Designing a minibinder against a C-type lysozyme inhibitor domain

The target is a C-type lysozyme inhibitor domain-containing protein from Rhodanobacteraceae, possibly a single domain of it: MKPPRTLLIIPALLLAGCQTPAPGVTAKTFSYRCDDGRSVQASYPDADTAVLTLAGHAHRLHIARSADGARYVGDTWQWWTKGMHDASLAPLKPGETYASAPGVACHAP

The starting binder is a 91-residue miniprotein: SRERVRRLWRRLAELAEERFGYNLEFPPPDPGDNFGFFQELDRIFREALSGEITVEEMRERIEELRAEAENVSDPELRAAKLALLDELLAQ

The two are predicted to dock like this:
Amino acid sequence: MKPPRTLLIIPALLLAGCQTPAPGVTAKTFSYRCDDGRSVQASYPDADTAVLTLAGHAHRLHIARSADGARYVGDTWQWWTKGMHDASLAPLKPGETYASAPGVACHAP
Amino acid sequence: SRERVRRLWRRLAELAEERFGYNLEFPPPDPGDNFGFFQELDRIFREALSGEITVEEMRERIEELRAEAENVSDPELRAAKLALLDELLAQ
């Protein structure tokens, strides 16, 4: 007899989404060359995070205290930027939140 | 008190905008010379307002940042950062 299927139109907020947001468009990647010859790529996906790529391996670092530039720490690395073109890369010994080892200068054009 | 912390946080936001052109609520997407400084201050105030740190601990953290600010290389930025921190500490 009659199917009781009468109704329910879900009000879809239909966006005719002809536009595909391009993820990653908002996260620039900066390429640095360091004085020891290594290459570093850095991106800053949010206010608290730097992602460094070193020798093809990604490291997620987090903003830490600094009065000058931006200092990021995480894994075994400290990344300290001053402006967008100059940075220092230093290893962190176990337990360090400030690198005691000297850093190397890195520059992006 | 929490209300005093909120008032100082609002004062920080005003000083950041007026003296540095830095929007504390919507910081720039790329870090610059003042990014670490204002992110640390914003974190200190968030922690104090949430109760994670006391007002005394907040002041100690601001004093530590001030000691680092003495080593800011640009003398104009150094003076401006020290003056801002001294204003916060005087409250």
């Amino acid at each position: 007899m009659k199917p009781p299927r009468t109704l329910l139109i879900i009000p879809a907020l239909l966006l005719a989404g002809c536009q595909t947001p391009a993820p990653g468009v908002t996260a620039k990647t900066f390429s640095y060359r360091c004085d020891d010859g290594r290459s570093v790529q850095a991106s800053y996906p949010d206010a608290d995070t730097a992602v460094l790529t070193l020798a093809g391996h990604a490291h997620r670092l987090h903003i830490a205290r600094s009065a000058d530039g931006a200092r990021y720490v995480g894994d075994t690395w400290q990344w300290w930027t001053k402006g967008m073109h100059d940075a220092s890369l230093a290893p962190l010994k176990p337990g360090e939140t400030y690198a005691s080892a000297p850093g190397v200068a890195c520059h992006a054009p | 008190s929490r209300e005093r912390v909120r008032r100082l946080w609002r004062r920080l936001a005003e000083l950041a905008e007026e003296r540095f052109g830095y929007n504390l609520e919507f910081p720039p997407p790329d870090p610059g010379d003042n990014f670490g400084f204002f992110q640390e201050l914003d974190r200190i105030f968030r922690e104090a307002l949430s109760g994670e740190i006391t007002v005394e601990e907040m002041r100690e953290r601001i004093e530590e940042l001030r000691a680092e600010a003495e080593n800011v290389s640009d003398p104009e930025l150094r003076a401006a950062k020290l003056a801002l921190l001294d204003e916060l500490l005087a409250q």

The site is mostly loops, with a few strand residues. Its center is the target's stretch from Ile63 to Ala70, flanked by Tyr44, Ala47, Gly83 and Met84. Binder Asp33, Gly36 and Phe37 hydrogen-bond to that stretch, backbone to backbone, while Glu40 on the binder's second helix and Glu64 and Glu68 on its third gather around target Arg65. All structures and effects on binding described here are computed predictions, not measurements.

The first design, R43Q, ranks far lower than the start. Binder Arg43, on the second helix, hydrogen-bonds to the backbone of target Ile63, whereas glutamine finds no lasting partner. The third helix also loses contacts with target Arg65 and Tyr98, so the arginine's long reach may help seat the whole binder.

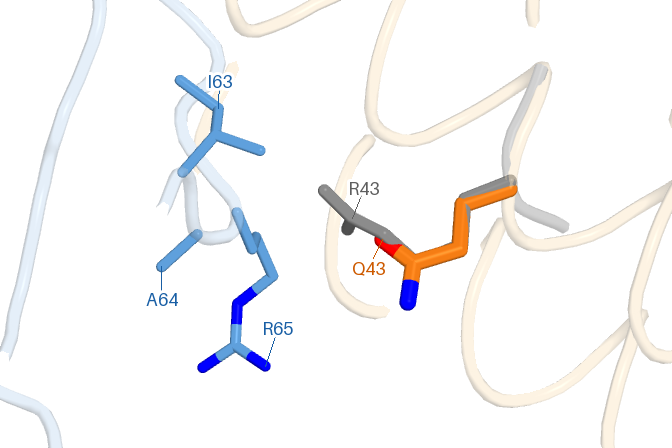
R43Q beside target Ile63, Ala64 and Arg65, with the old side chain in gray, the new one in orange and target residues in blue. The close-ups each come from a single predicted structure, whose polar contacts are dashed; the text goes by what most predictions agree on, which may be fewer bonds.

P29K leaves predicted binding essentially unchanged. The proline, in the binder loop before the second helix, only grazes target Tyr44, and lysine lies against target Asp46 instead. The charges are complementary, but no salt bridge appears. The starting sequence remains the current lead.

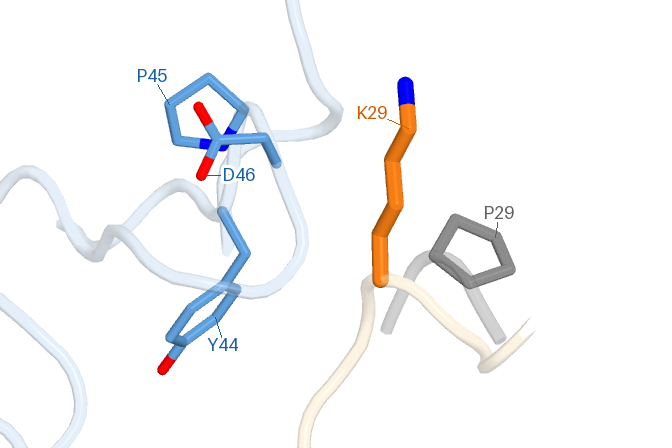
P29K with target Tyr44, Pro45 and Asp46.

E40K+E68M sharply reduces predicted binding. Both binder glutamates rest against target Arg65, and Glu68 also forms a salt bridge with it and a hydrogen bond with target Tyr98. The variant cannot be placed reliably on the target. Removing two acids and adding a positive charge beside an arginine is a plausible cause, though the changes cannot be judged separately.

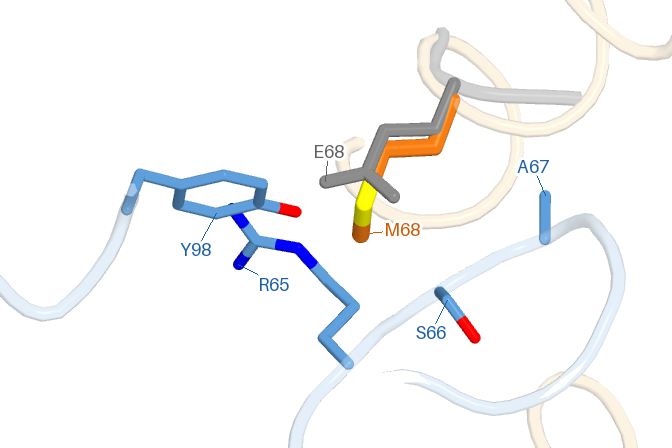
E68M, overlaid on the earlier pose, with target Arg65, Ser66, Ala67 and Tyr98.

P31F+E40D ranks far below the current lead. In the binder loop, phenylalanine keeps the proline's contact with target Tyr44, reaches Met84 and makes a backbone hydrogen bond with Gly83. Binder Asp30 and Asp33 lose their own contacts with those last two residues, so the gains look more like an exchange. The shorter acid at position 40 still touches target Arg65, and either change could be responsible.

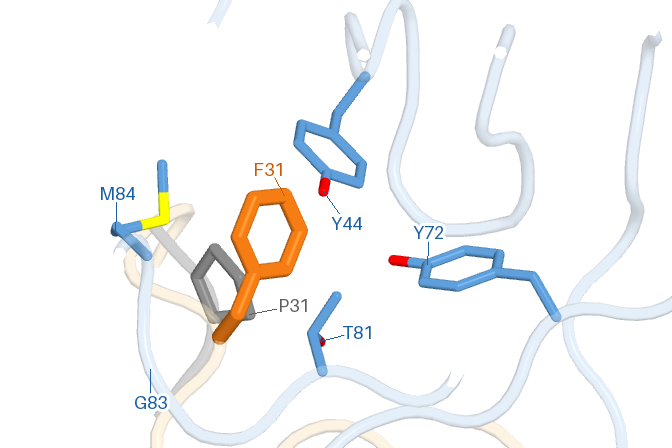
P31F, with the old binder overlaid on the new pose, among target Tyr44, Tyr72, Thr81, Gly83 and Met84.

G36N+E68R is predicted to destabilize the complex severely. Binder Gly36 hydrogen-bonds to the backbone of target Gly69, a close approach that may leave no room for a side chain. The other change turns a salt-bridge partner of target Arg65 into a like charge. Either could explain why no dependable binding arrangement emerges.

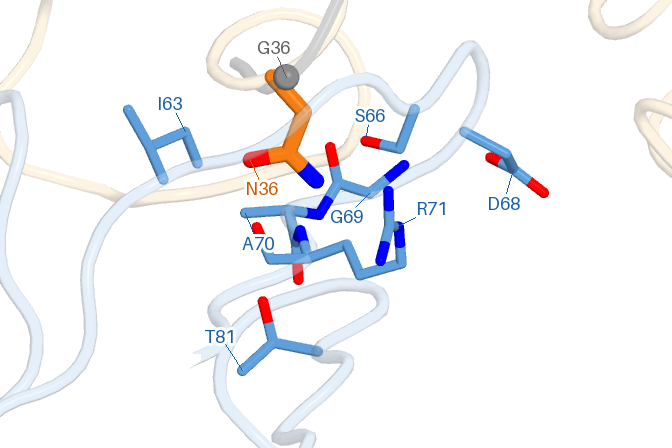
G36N, overlaid on the earlier pose, near target Ser66, Asp68, Gly69 and Ala70.

With R43A, predicted binding is greatly reduced. Like glutamine, alanine gives up the hydrogen bond to target Ile63, and binder Glu68 again lets go of target Tyr98. A new salt bridge between binder Lys81 and target Asp68 does not make up the difference. Two single changes now suggest that Arg43 matters in the starting design.

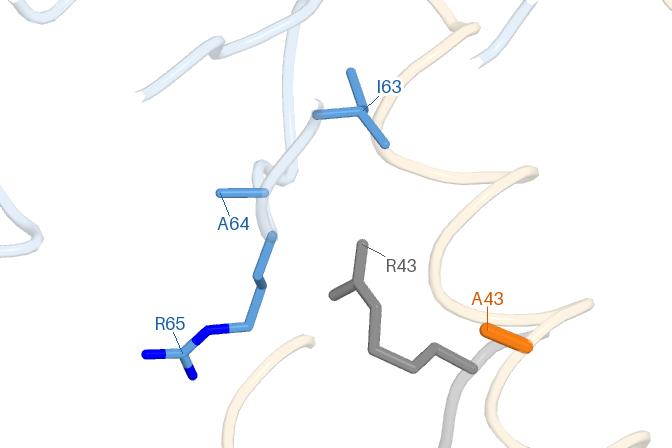
R43A with target Ile63, Ala64 and Arg65.

D33E+E68D improves predicted binding. Binder Glu33 keeps the backbone bond to target Gly69, drops the bond to Gly83 and, in this model, no longer sits close to the like charge of target Asp68. The binder's new Asp68 retains the salt bridge to target Arg65 while giving up the packing against it and the bond to Tyr98. Binder Gln39 also settles against target Ile63. Less repulsion or better seating may contribute, but neither change is tested alone. Both are carried forward in the current lead.

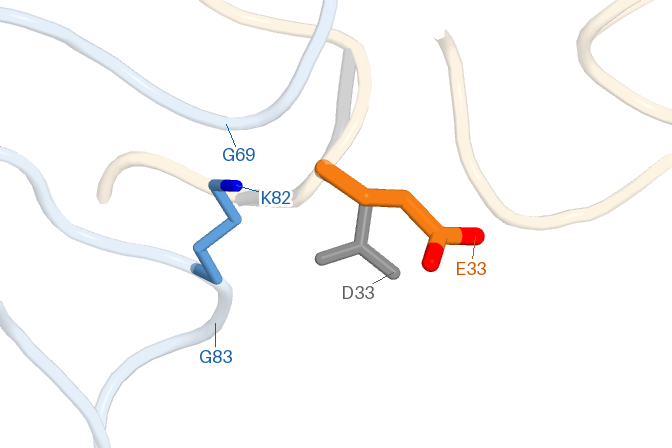
D33E with target Gly69, Lys82 and Gly83.

Q39M+A69L ranks far lower than this new lead. Methionine on the second helix extends the contact with target Ile63 to Ala47, and leucine on the third presses on target Ala67, which the alanine only brushed. The binder also moves on the target, suggesting that the extra hydrophobic contact comes at the expense of the overall fit.

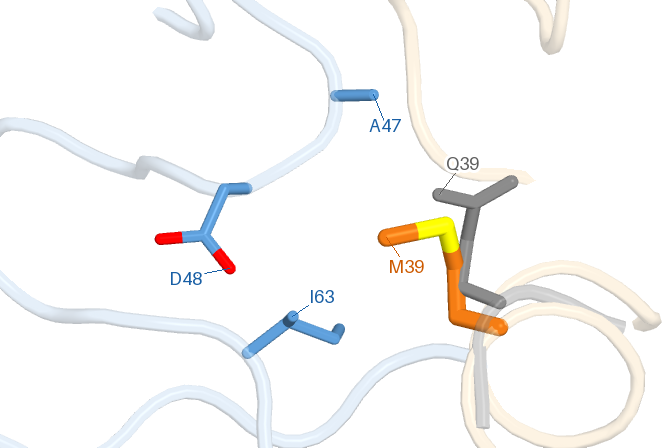
Q39M with target Ala47, Asp48 and Ile63.

P31F+D68E strongly reduces predicted binding. Phenylalanine covers target Tyr44 and Met84, as proline now does, and adds a backbone bond to Gly83. The restored glutamate keeps the salt bridge and lies against target Arg65 and Tyr98. Yet the binder shifts, and its Phe35 leaves target Ala70. Both designs containing Phe31 fare badly, so this result cannot be assigned to the reversal at position 68 alone.

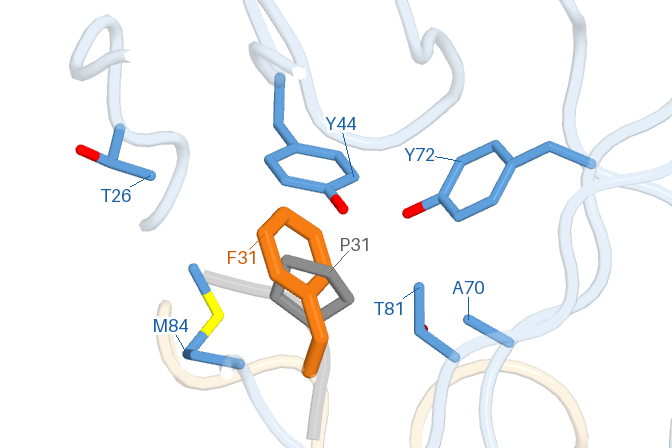
P31F among target Tyr44, Ala70, Tyr72, Thr81 and Met84.

P31V+V72H ranks lower. Binder Val31 keeps the contacts with target Tyr44 and Met84, touches Thr81 and adds backbone hydrogen bonds to Thr81 and Gly83. In the loop after the third helix, binder Val72 covers target Ala67 and Asp68, but histidine touches only Asp68. Losing that small nonpolar contact, or the proline's rigidity, may outweigh the added bonds.

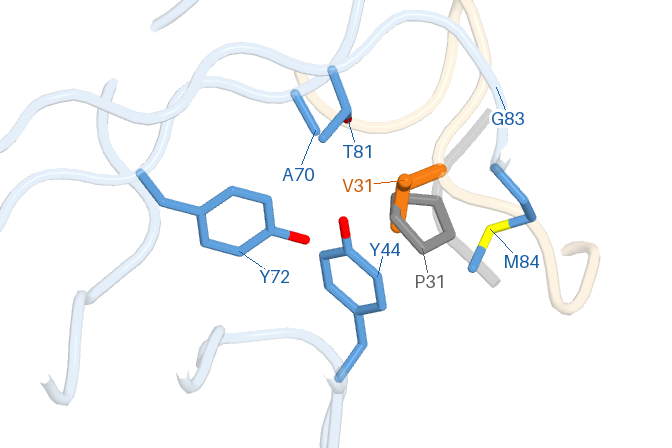
P31V among target Tyr44, Tyr72, Thr81, Gly83 and Met84.

F37V+E40W is predicted to destabilize the complex greatly. Valine keeps the contact that binder Phe37 makes with target Ala67 but loses the backbone bond to Ser66. Tryptophan spreads across target Ile63, Ala64 and Arg65 and hydrogen-bonds to the Ala64 backbone. The binder is displaced, and its Phe35 comes away from target Ala47, Ile63 and Ala70. Redistributing bulk along the second helix appears to unseat it.

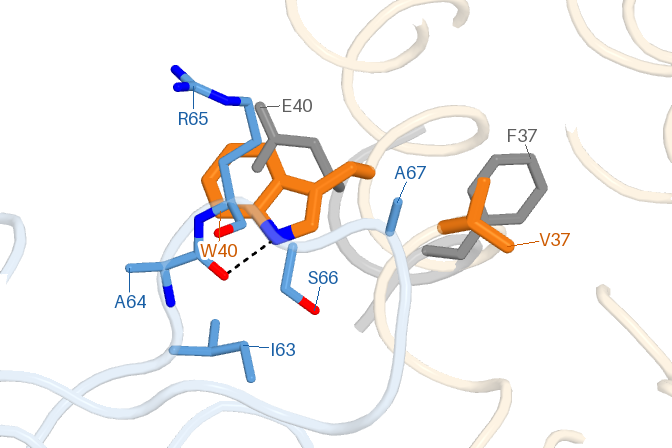
F37V+E40W along target Ile63 to Ala67.

For S73K+K81W, predicted binding drops steeply. Binder Ser73 only skims target Asp68, while Lys81, on the fourth helix, hydrogen-bonds to the backbone of target Ala67. The variant's position is too uncertain to read new contacts from. Replacing a slender, flexible donor with a bulky ring is a likely problem, although the lysine at 73 may contribute.

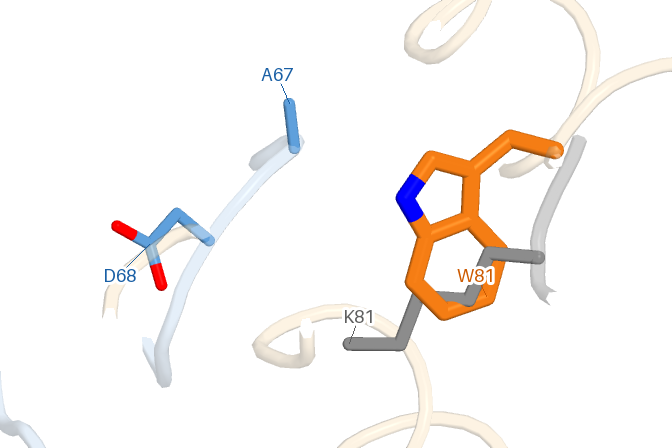
K81W with target Ala67 and Asp68.

Q39R ranks higher and becomes the current lead. Where glutamine touches only target Ile63, arginine lies across Ile63 and Ala47 and forms a salt bridge with Asp48. It seems well suited to a nonpolar patch with an acid at its edge, since the aliphatic stem can cover the patch while the charged tip reaches the carboxylate.

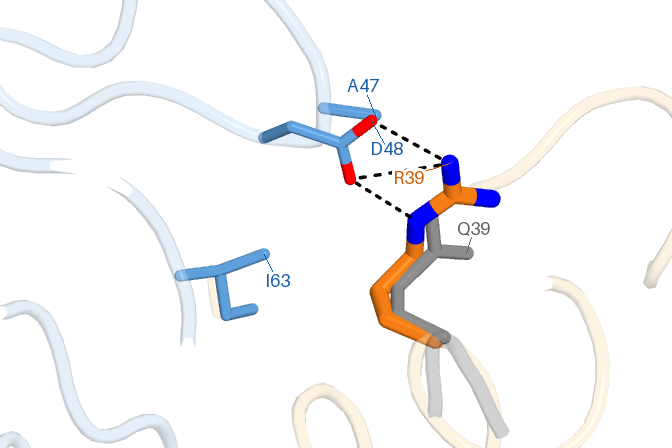
Q39R with target Ala47, Asp48 and Ile63.

P29K, made on this background, again leaves predicted binding about the same. A glancing contact with target Tyr44 is once more traded for contact with Asp46. The position seems to tolerate lysine without benefiting, and the proline stays.

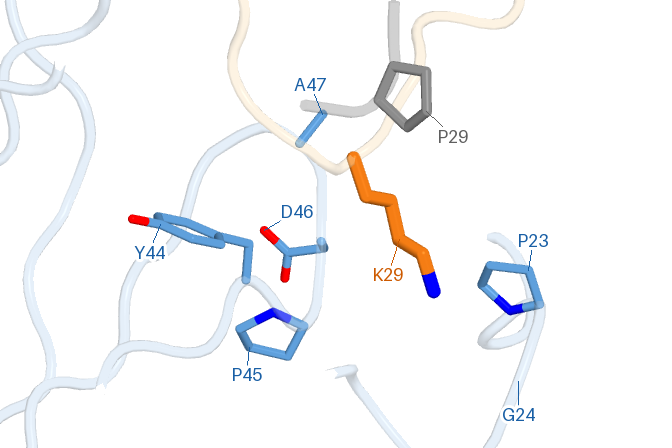
P29K near target Tyr44, Pro45, Asp46 and Ala47.

L65T reduces predicted binding by a large margin. Binder Leu65, on the third helix, rests on target Ala67, while the shorter, more polar threonine holds no consistent contact. Binder Arg39 also slips off target Ala47. This modest-looking hydrophobic contact may therefore support other parts of the interface.

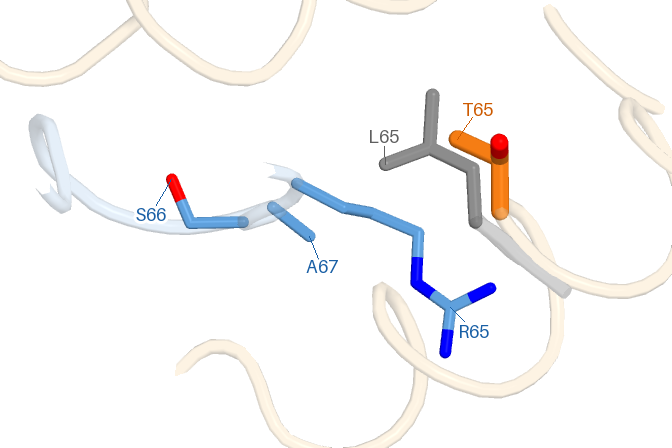
L65T with target Arg65, Ser66 and Ala67.

R39A ranks below the current lead. Alanine loses the salt bridge to target Asp48 and the contact with Ala47, and scarcely reaches Ile63, which supports the value of a long, basic side chain here. Binder Glu33, which lies near target Asp68 in the current lead, moves clear of that like charge, but any relief is insufficient.

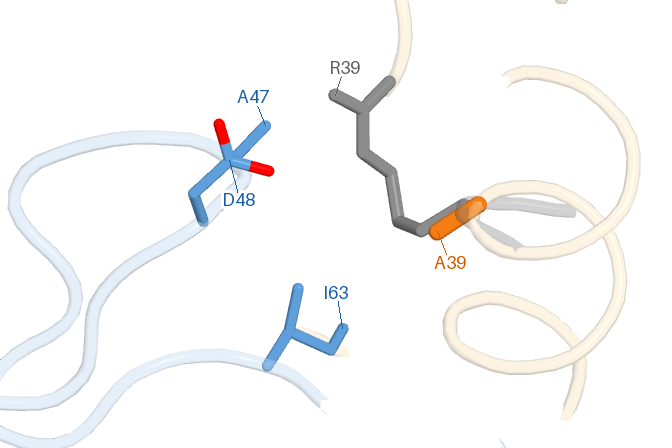
R39A with target Ala47, Asp48 and Ile63.

P31G+R39K is predicted to destabilize the complex. Glycine gives up the proline's contacts with target Tyr44, Tyr72 and Met84 and probably loosens the loop. Lysine preserves the salt bridge to target Asp48 and the contact with Ile63 but misses Ala47. Binder Asp30 and Phe35 lose target Met84 and Ala70, respectively, although binder Lys81 gains a salt bridge with target Asp68. Whether lysine alone could stand in for arginine remains open.

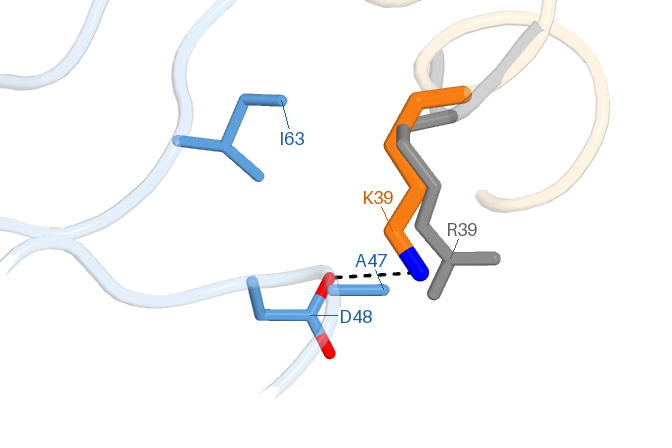
R39K with target Ala47, Asp48 and Ile63.

V72Y ranks far lower. The binder's new tyrosine touches target Ala67 and Asp68 just as valine does, and the only contact lost is the unfavorable approach of binder Glu33 to target Asp68. The contacts do not explain this result.

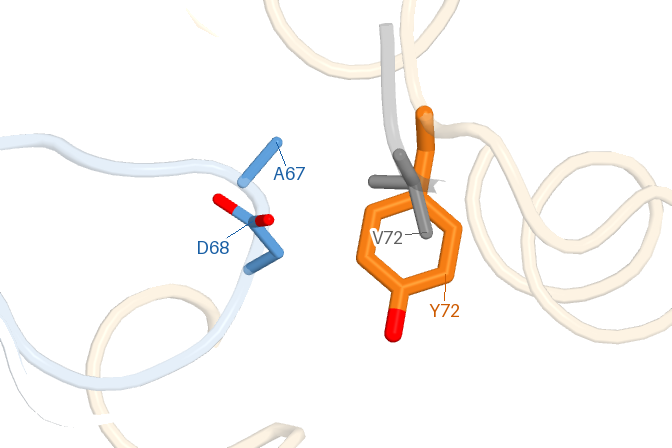
V72Y with target Ala67 and Asp68.

F26N+F35H is predicted to stabilize the complex, and both changes are kept. Binder position 26 has no persistent target contact before or after. Histidine at 35 gives up target Ile63, stays against Ala47 and Ala70, and adds a hydrogen bond to the Ala47 backbone, which a phenyl ring cannot provide. Binder Pro27, Pro29 and Pro31 gain contacts with target Ala47, Asp46 and Thr81, respectively. The new bond may draw the loop in, or Asn26 may let it rearrange; the two effects cannot be separated.

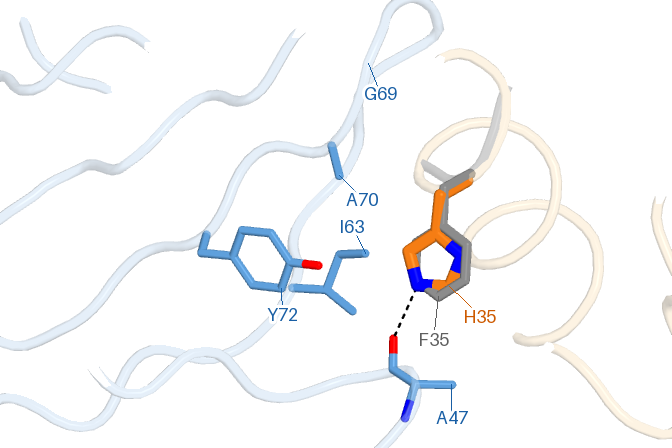
F35H among target Ala47, Ile63, Gly69, Ala70 and Tyr72.

The best design overall carries F26N+D33E+F35H+Q39R+E68D, ranks far higher than the start and has a confidently predicted interface.

Its sequence is: SRERVRRLWRRLAELAEERFGYNLENPPPDPGENHGFFRELDRIFREALSGEITVEEMRERIEELRADAENVSDPELRAAKLALLDELLAQ

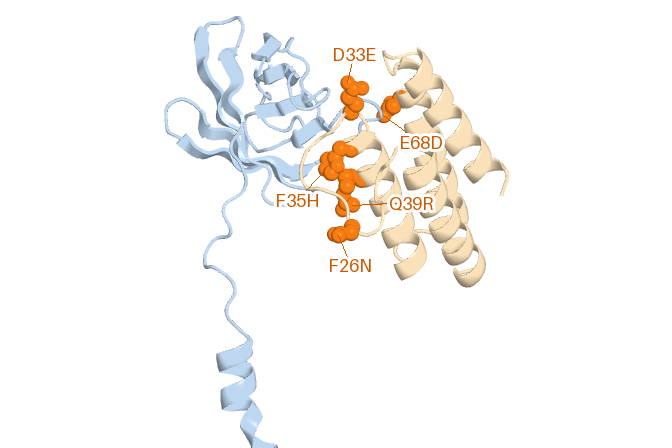
The final complex, with the target in pale blue, the binder in pale orange and the side chains that differ from the start as orange spheres.

The predictions favor a binder that fits closely against the target's exposed backbone. Binder Glu33 and Gly36 pair with target Gly69, Phe37 pairs with target Ser66, and Lys81 reaches the backbone of target Ala67. Around that alanine, the preferred binder side chains are nonpolar: Phe37, Leu65 and Val72. Target Arg65 is best met by acids at binder positions 40, 64 and 68. The target's Ala47, Asp48 and Ile63 favor arginine at binder position 39, the one gain traced to a single change. Beside it, a ring that can donate a hydrogen bond appears to suit position 35, and compact Pro31 fits against target Tyr44, Tyr72, Thr81 and Met84. Binder Arg43 is worth keeping, since both replacements rank far lower, even though it has no steady contact in the final model.

The predictions argue against shortening binder Arg39 or Arg43, putting threonine at 65 or putting tyrosine at 72. With less certainty, because the changes come in pairs, they also disfavor positive charge facing target Arg65, replacement of binder Pro31, and added bulk at binder positions 36, 40, 69 or 81. Extra local contacts are best avoided when they displace the binder or pull position 35 off target Ala70.